Biochemist: How does a small helical binder grip a surface where greasy side chains lie among arginines and lysines, which are costly to strip of water? The target is the RNA polymerase sigma factor SigI from Bacillota.

Target: MKNYQSLNERVIDIKNNNQEVSRLIEEYKPFIASTVENHLGRYVEYGVDDELSIAMIAFHEAIKKYDITKGNFLSFARVTVKRRLIDYYRKEQRKSSRVVHAEPIQQQDDESIDIFAAESVKEYTEAQISQWRRLEIQEIKKELELWGISFSDVAKSSPKQEGTKQTYLKAIDFIVNNPEILDIVKQRKYLPIGKITSALKISRKSIERGRNYIVAAVLILSGDYQFINEYIKWR

Starting binder: MKMTPEERKKYEKFVEAMELGLDQIELIWFGNPNDKELLLRLFRKLMKILEDFMRENGLEDDPELNEFREEIEENMRDVEK

Co-folded model of the target and the binder:
């Protein structure tokens, strides 16, 4: 058939046809490999690296779960692949059994410096965990930049008083557990203060003061950031 | 000549490491806003690393590295508030 069809439309049309799904995955193997390589910072090879097998499974899952509310398919697929790779390395971390310390690490032969990398036994596994932690930090930094929020803005807006923290946590819990409102935050990139204040007995001024903190917390909690949560006590 | 290609690569990697270090401390701050001793200790470690690099490479007047110094100093003042 010579009719052109957008990739988004094609994914929706074929998701229940296993042969067409397999054909789409085969066509997009270079995209999948590039996504993994960009994430890992090294070349990978089909049939050799477990990461590509995991990414193909994730791409297949992205095809099955995609609908037009997810936006552009390749963007959705890239996020899905990244999440599965992060989960893979978390499972590998548990198998390796390590003690994690927040200590500076002197530069050796490593081209990248993670000042707070773990000092435990297997350097290769530690380097990969440090790389995944770095990639998570870069991803949330990019998401916050779409809001015009820096990490410095977030740090300085963090509540010092427990009462204020509990007020912000109520707003955060409300947003995360309300799919309509969470969708506004993630897709339209603004905080619907009116909906929050209407649902909760929290002043508009309090939510406005905590905007940077609330937005950052919502993005981290809803974005499946696993290594970043080691830095944060949500109580 | 200002910098050899090797010196420029070393400089660029150091800047990247400083950016990551600030990002990490700011995330720790986000999660631990009342732990002033931890935050100040981390910023002091980052400052020492910066100052040692600047001294060892004759870069005490470098504008970009001094921007890091100023940002660390301001962050430390804000932590103490």
């Amino acid at each position: 058939m010579k009719n052109y069809q957008s990739l988004n439309e094609r994914v929706i049309d074929i998701k229940n046809n296993n042969q067409e799904v397999s054909r789409l995955i085969e066509e997009y193997k270079p995209f999948i490999a590039s996504t993994v390589e960009n994430h890992l910072g090294r070349y990978v090879e089909y049939g050799v690296d477990d990461e590509l097998s995991i990414a193909m499974i994730a791409f297949h899952e992205a095809i099955k779960k995609y609908d037009i509310t997810k936006g552009n398919f390749l963007s959705f697929a890239r996020v899905t692949v990244k999440r599965r790779l992060i989960d893979y390395y978390r499972k590998e971390q548990r198998k390796s059994s390590r003690v994690v310390h927040a200590e500076p690490i002197q530069q050796q032969d490593d081209e990248s410096i993670d000042i707070f990398a773990a000092e435990s036994v297997k350097e290769y596994t530690e380097a990969q965990i440090s790389q995944w932690r770095r990639l998570e930090i870069q991803e949330i930094k990019k998401e916050l930049e779409l809001w015009g929020i820096s990490f410095s803005d977030v740090a300085k807006s963090s509540p010092k008083q427990e009462g204020t923290k509990q007020t912000y946590l109520k707003a955060i819990d409300f947003i995360v557990n309300n799919p309509e409102i969470l969708d506004i935050v993630k897709q339209r990139k603004y905080l619907p203060i009116g909906k929050i204040t209407s649902a909760l007995k929290i002043s508009r001024k309090s939510i406005e003061r905590g905007r940077n903190y609330i937005v950052a917390a919502v993005l981290i909690l809803s974005g499946d950031y696993q290594f970043i949560n080691e830095y944060i006590k949500w109580r | 000549m200002k910098m050899t290609p090797e010196e420029r690569k070393k400089y660029e990697k150091f800047v990247e490491a400083m950016e990551l270090g600030l990002d990490q401390i700011e995330l720790i701050w986000f999660g631990n806003p009342n732990d002033k001793e931890l935050l100040l200790r981390l910023f002091r470690k980052l400052m020492k690393i910066l100052e040692d690099f600047m001294r060892e490479n004759g870069l005490e007047d470098d504008p970009e590295l001094n921007e890091f110094r100023e940002e660390i100093e301001e962050n430390m003042r804000d932590v103490e508030k």

Structural biologist: All structures and outcomes here are computed predictions, not measurements. The binder ends at residue 81, so higher numbers belong to the target. Each trial modifies the best design so far and is compared with it.

Biochemist: What do Ala17→Phe, Ile25→Val and Lys45→Met do? Only Ala17 touches the target, at Ile113.

Structural biologist: Predicted affinity is lower, so they are dropped. No reliable pose emerges to explain why.

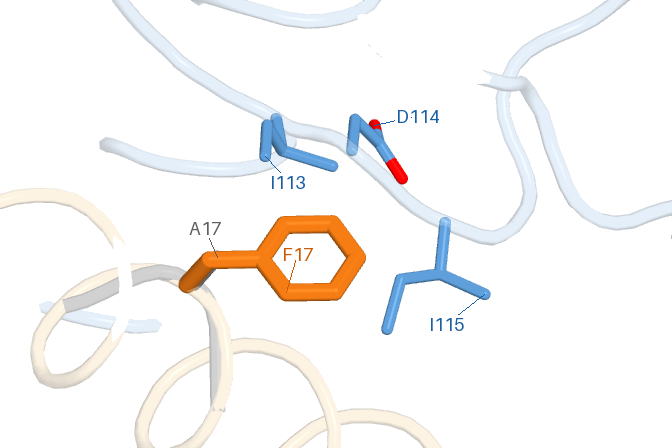
Ala17→Phe overlaid on the earlier pose near Ile113, with old side chain gray, new orange and target blue. Each close-up shows one of several predicted models, with close polar atoms joined by dashes; the text counts only contacts that most of the models share.

Biochemist: And Gly21→Asn with Glu26→Tyr? Gly21 has no partner; Glu26 lies against Phe151, Ser152 and Ala155, hydrogen-bonding to Ser152's backbone.

Structural biologist: Predicted affinity is much higher, and both are kept. Tyr26 meets the same residues without that bond, while Asn21 makes no stable contact. A ring probably suits this largely nonpolar patch better than a charge.

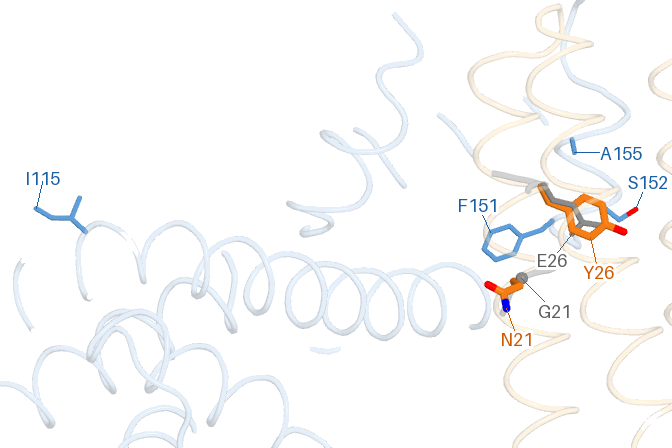
Glu26→Tyr and Gly21→Asn, with Ile115, Phe151 and Ala155.

Biochemist: Leu27→Phe, Phe30→Ile and Asp78→Lys? Leu27 touches Ile137, Phe151 and Ile228; Phe30 sits among Val154, Tyr213 and Trp234; Asp78 pairs with Lys156.

Structural biologist: Predicted affinity barely changes, so none stays. Phe27 adds Ile232, Ile30 occupies the same pocket, and Lys78 touches Lys156 without a salt bridge. The hydrophobic sites seem adaptable.

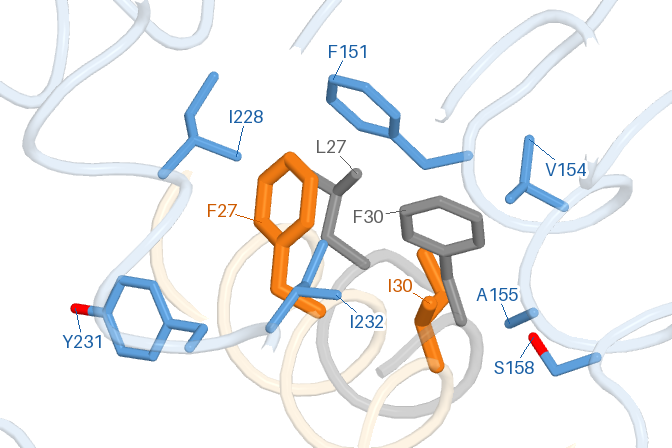
Phe30→Ile and Leu27→Phe near Phe151, Val154 and Ile232.

Biochemist: Asp23→His, Gln24→Asn and Leu27→Phe? Besides Leu27's packing, these involve Asp23's salt bridge to Lys141 and Gln24's hydrogen bond to Tyr231.

Structural biologist: Predicted affinity is far lower, with no dependable pose. Phe27 appears tolerable in the previous trial, so suspicion falls on the others.

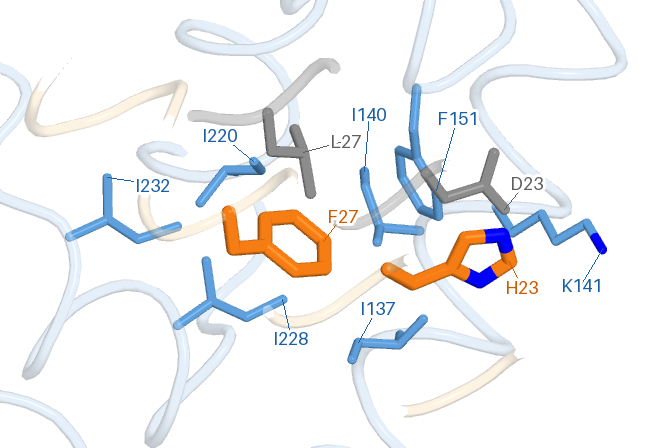
Leu27→Phe and Asp23→His near Ile137, Lys141 and Phe151.

Biochemist: Gln24→Ile, Leu27→Met and Asn75→Tyr? Gln24 and Leu27 share Ile137, and Asn75 grazes Lys156.

Structural biologist: They give lower predicted affinity. The binder shifts, Ile24 only brushes Ile137, Met27 trades it for Tyr231, and Tyr75 skims Ser152. Losing Gln24's hydrogen bond may contribute.

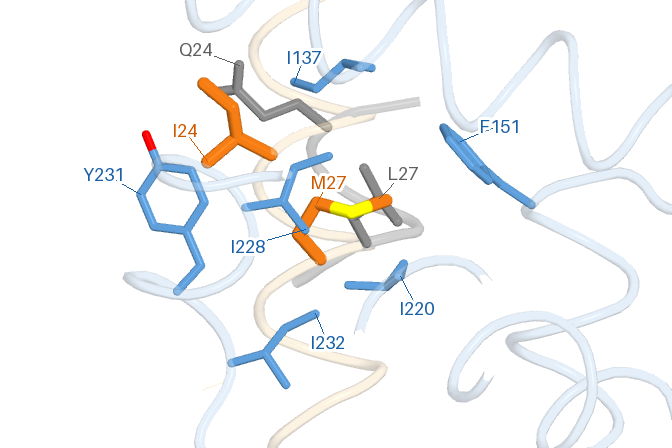
Leu27→Met and Gln24→Ile near Ile137 and Tyr231.

Biochemist: What about Tyr26→Glu, Leu27→Ile and Ile28→Val? Tyr26 and Leu27 rest on Phe151, Ile28 on Tyr231.

Structural biologist: Predicted affinity is much lower. The placement is uncertain, but reduced nonpolar coverage is a plausible cause.

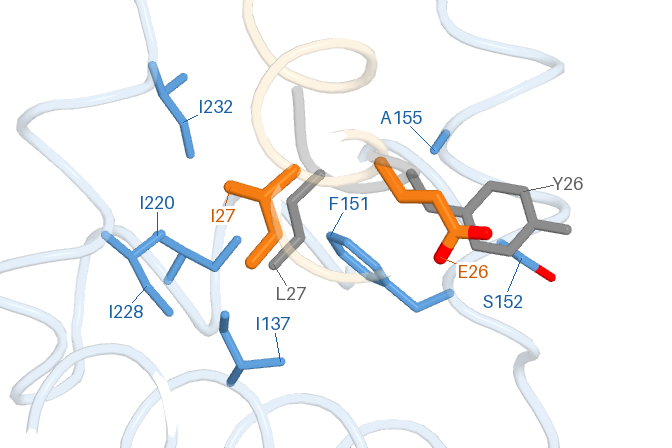
Leu27→Ile and Tyr26→Glu near Ile137 and Phe151.

Biochemist: Leu20→Tyr, Tyr26→Thr and Phe30→Leu? Leu20 meets Arg134 and Ile137, Tyr26 covers Phe151, and Phe30 fills its pocket.

Structural biologist: This trial has far lower predicted affinity and no trustworthy pose. Removing two interface rings may cost too much packing.

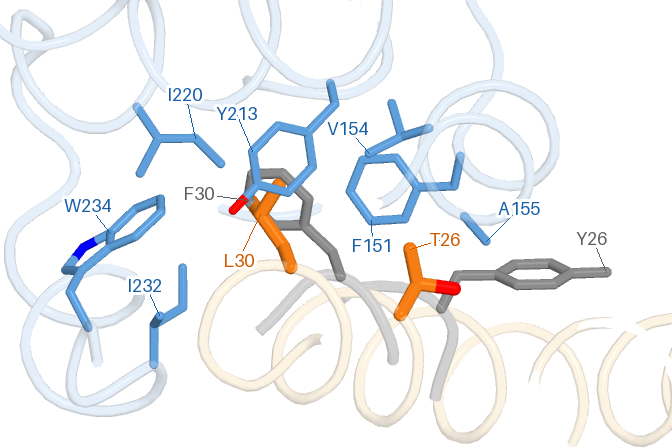
Phe30→Leu and Tyr26→Thr near Phe151 and Trp234.

Biochemist: Ala17→Tyr, Trp29→Asp and Pro33→Tyr? Ala17 is now free, Trp29 touches Ala155 and Lys156, and Pro33 touches Ser158.

Structural biologist: Predicted affinity is again much lower. Without a settled pose, blaming the loss of tryptophan's broad surface is only a guess.

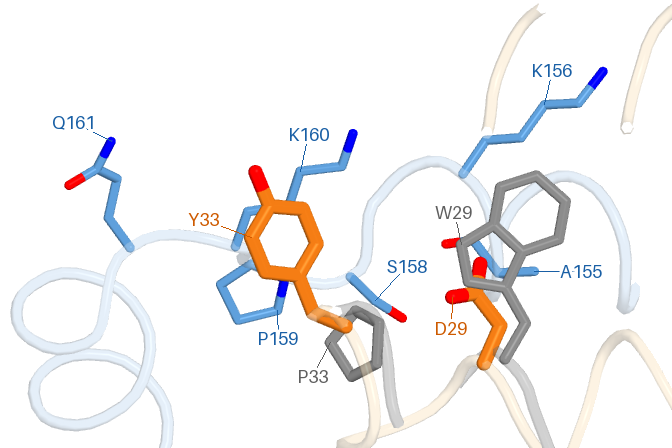
Pro33→Tyr and Trp29→Asp overlaid on the earlier pose near Lys156 and Ser158.

Biochemist: Lys2→Glu, Lys10→Arg and Gln24→Glu? Only Gln24 has partners, Ile137 and Tyr231.

Structural biologist: Predicted affinity is higher, and all three carry forward. Glu24 forms salt bridges with Arg133 and Arg134, while the others remain uninvolved, so charge pairing is the likely reason.

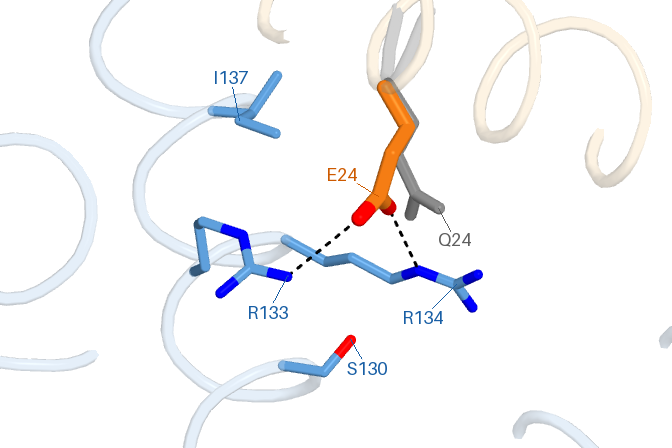
Gln24→Glu near Arg133 and Arg134, with the old binder overlaid on the new pose.

Biochemist: Ile28→Leu and Gly31→Ala? Ile28 leans on Tyr231, and Gly31 grazes Ile232.

Structural biologist: Predicted affinity holds level, and neither is kept. Leu28 adds Phe116 and Ala31 rests on Ile232, perhaps offset by binder Lys36 approaching the similarly charged Lys160.

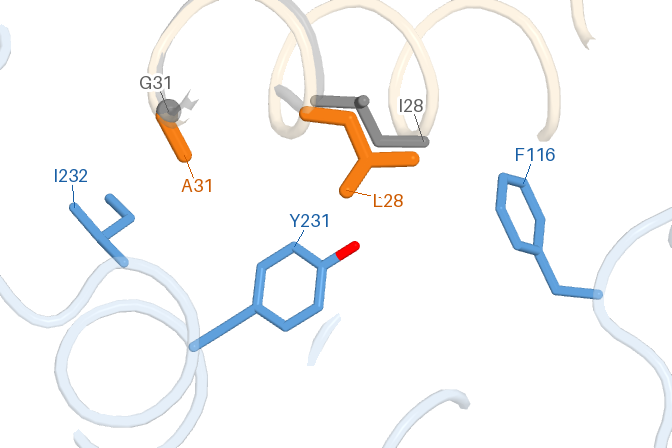
Ile28→Leu and Gly31→Ala near Phe116, Tyr231 and Ile232.

Biochemist: Leu20→Phe, Tyr26→Glu and Gly31→Ala? Leu20 brushes Gln138, Tyr26 covers Phe151, and Gly31 skims Ile232.

Structural biologist: Predicted affinity is far lower. Glu26 keeps tyrosine's neighbors, Ala31 reaches Trp234, and Phe20 lies against Arg134, which loses its bridge to Glu24. That loss or the missing tyrosine ring could be responsible.

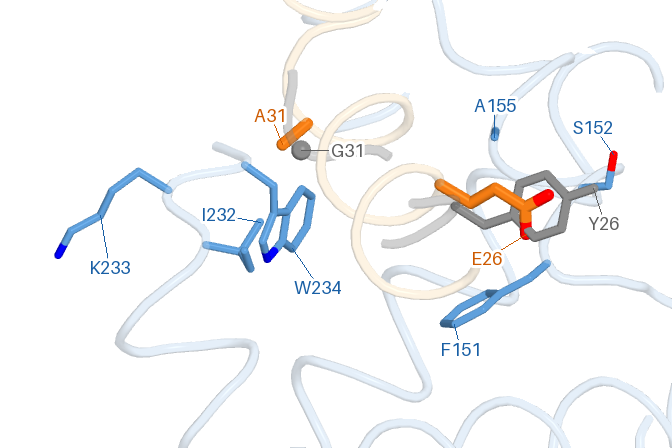
Tyr26→Glu and Gly31→Ala near Phe151 and Trp234.

Biochemist: Lys13→Thr, Leu27→Val and Asp78→Trp? Lys13 is free, Leu27's neighbors include Ile137, Phe151 and Ile228, and Asp78 pairs with Lys156.

Structural biologist: These bring higher predicted affinity and are kept. Thr13 grazes Ile113, Val27 touches Ile137, Phe151 and Ile232, and Trp78 lies along Lys156 while its backbone hydrogen-bonds to Lys160. Phe30 gains Phe151, so the helix may seat better, though no swap is isolated.

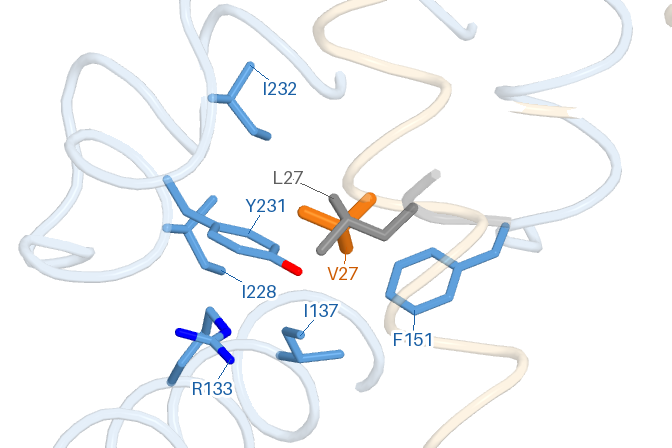
Leu27→Val near Ile137, Phe151 and Ile232.

Biochemist: Asn21→Ala and Trp78→Asp? Asn21 now hydrogen-bonds to Arg134 and Ile113's backbone; Trp78 holds Lys156 and Lys160.

Structural biologist: Predicted affinity is much lower. Ala21 loses both bonds, and Asp78 regains the Lys156 salt bridge, which apparently cannot replace what the pair provides.

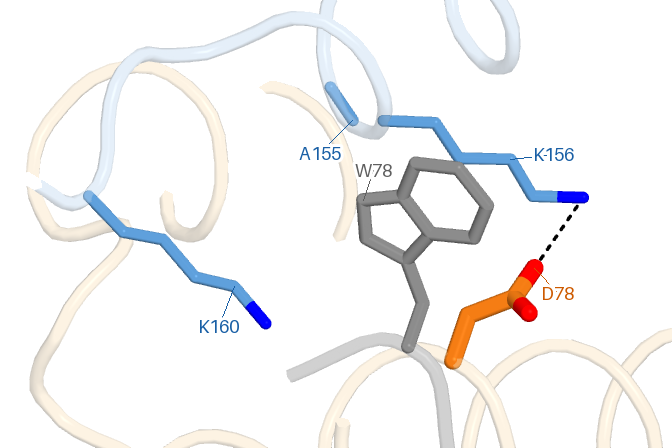
Trp78→Asp near Lys156 and Lys160.

Biochemist: Thr13→Ile, Val27→Tyr and Lys45→Met? Thr13 brushes Ile113, Val27 sits by Ile137 and Phe151, and Lys45 now hydrogen-bonds to Ile115's backbone.

Structural biologist: Predicted affinity ends up far lower. Ile13 and Met45 lose contact, while Tyr27 extends to Arg133 and Tyr231. Crowding or the lost bond could explain it.

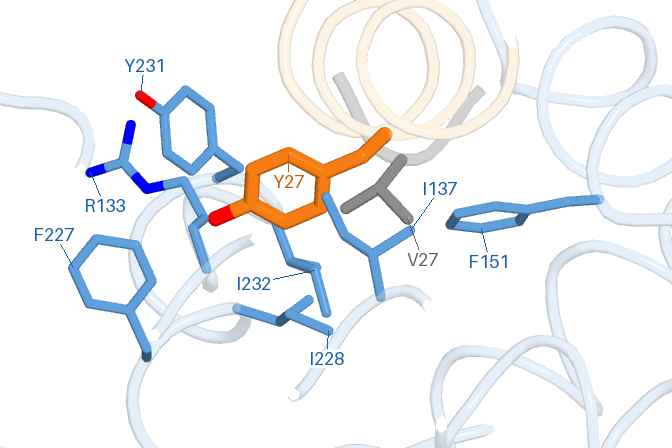
Val27→Tyr near Arg133, Phe151 and Tyr231.

Biochemist: Gly31→Met and Asn34→Asp? Gly31 skims Ile232 and its neighbors; Asn34 hydrogen-bonds to Glu162.

Structural biologist: Predicted affinity is lower. The binder shifts, Met31 meets Tyr231 and Ile232, and Asp34 has no partner. Methionine may act as a wedge, or Glu162 may repel aspartate.

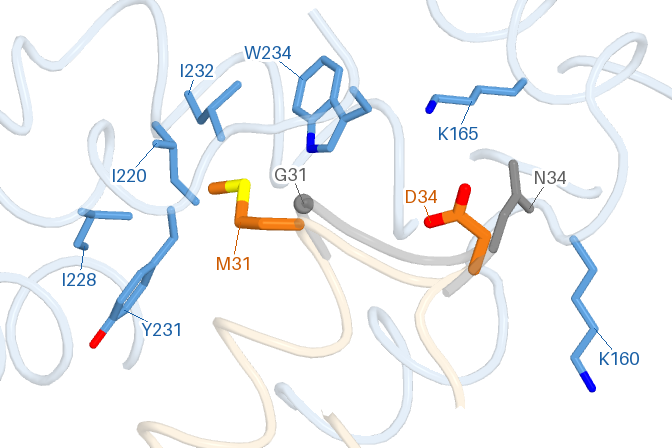
Gly31→Met and Asn34→Asp near Lys160, Tyr231 and Ile232.

Biochemist: Asn21→Gly, Glu24→Gln and Tyr26→Glu? Asn21 and Glu24 both engage Arg134, and Tyr26 covers Phe151.

Structural biologist: These reversions give much lower predicted affinity and no credible pose, probably because hydrogen bonds, salt bridges and ring packing vanish together.

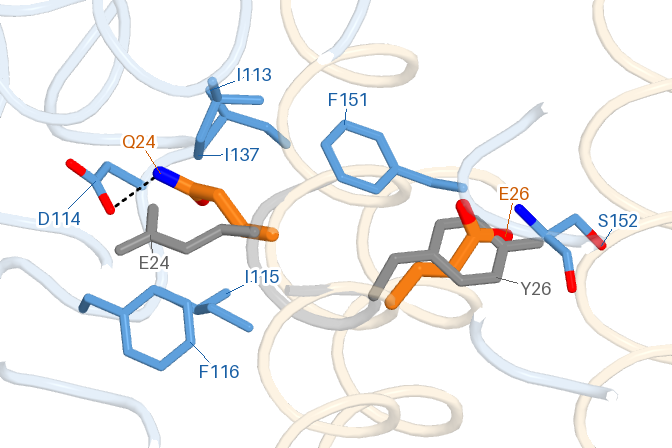
Glu24→Gln and Tyr26→Glu near Phe116, Ile137 and Phe151.

Biochemist: Glu24→Phe, Tyr26→Met and Phe30→Ser? Glu24 bridges the arginines, while both rings touch Phe151 and Ala155.

Structural biologist: Predicted affinity is far lower, and the placement is unresolved. Presumably the arginines go unpaired and serine underfills the pocket.

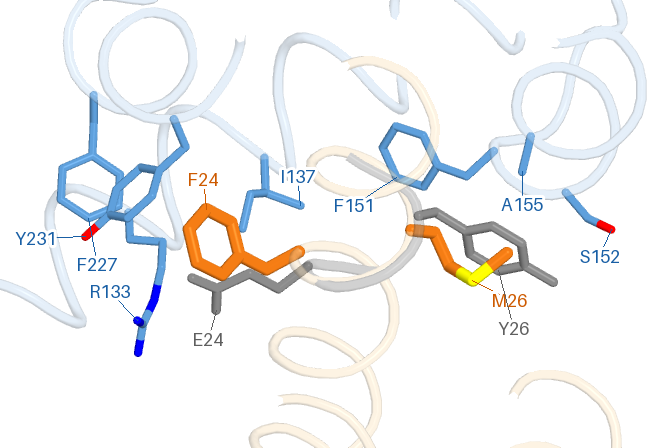
Glu24→Phe and Tyr26→Met near Arg133 and Phe151.

Biochemist: Phe30→Val, Asn34→Lys and Glu74→Asp? Phe30 occupies its pocket, Asn34 bonds to Glu162, and Glu74 pairs with Lys156.

Structural biologist: Predicted affinity is about the same, so none is adopted. In a shifted pose, Val30 retains Val154 and Trp234, Lys34 touches Lys160, and Asp74 keeps the bridge. Similar chemistry at 30 and 74 may suffice.

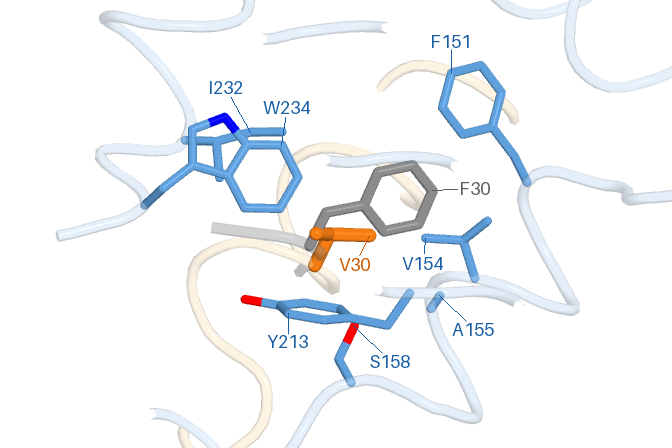
Phe30→Val near Val154, Tyr213 and Trp234.

Biochemist: Which design is best overall?

Structural biologist: The one carrying Lys2→Glu, Lys10→Arg, Lys13→Thr, Gly21→Asn, Gln24→Glu, Glu26→Tyr, Leu27→Val and Asp78→Trp. Its interface is confidently modelled, and its predicted affinity is much higher than the starting binder's.

Final binder: MEMTPEERKRYETFVEAMELNLDEIYVIWFGNPNDKELLLRLFRKLMKILEDFMRENGLEDDPELNEFREEIEENMRWVEK

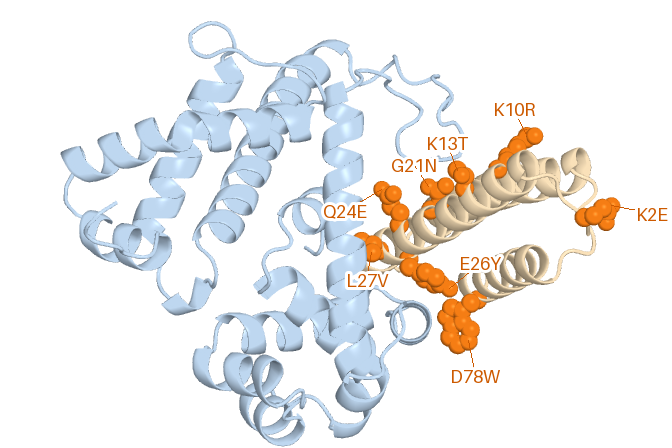
The final complex, with target pale blue, binder pale orange and changed side chains as orange spheres.

Biochemist: So what does this target want?

Structural biologist: The predictions favor a first helix that combines charge pairing with nonpolar packing: acids at 23 and 24 for Lys141, Arg133 and Arg134, a hydrogen-bonding Asn21, an aromatic Tyr26 over Phe151, and hydrophobic residues from 27 to 30. Position 30 appears to accept phenylalanine, isoleucine or valine. Asn34, Lys45, Glu74 and Trp78 secure the edges.

They disfavor variants that remove Tyr26, put polar residues at 29 or 30, or introduce tyrosine at 27 or methionine at 31. Because the swaps come in groups, each individual preference remains an inference.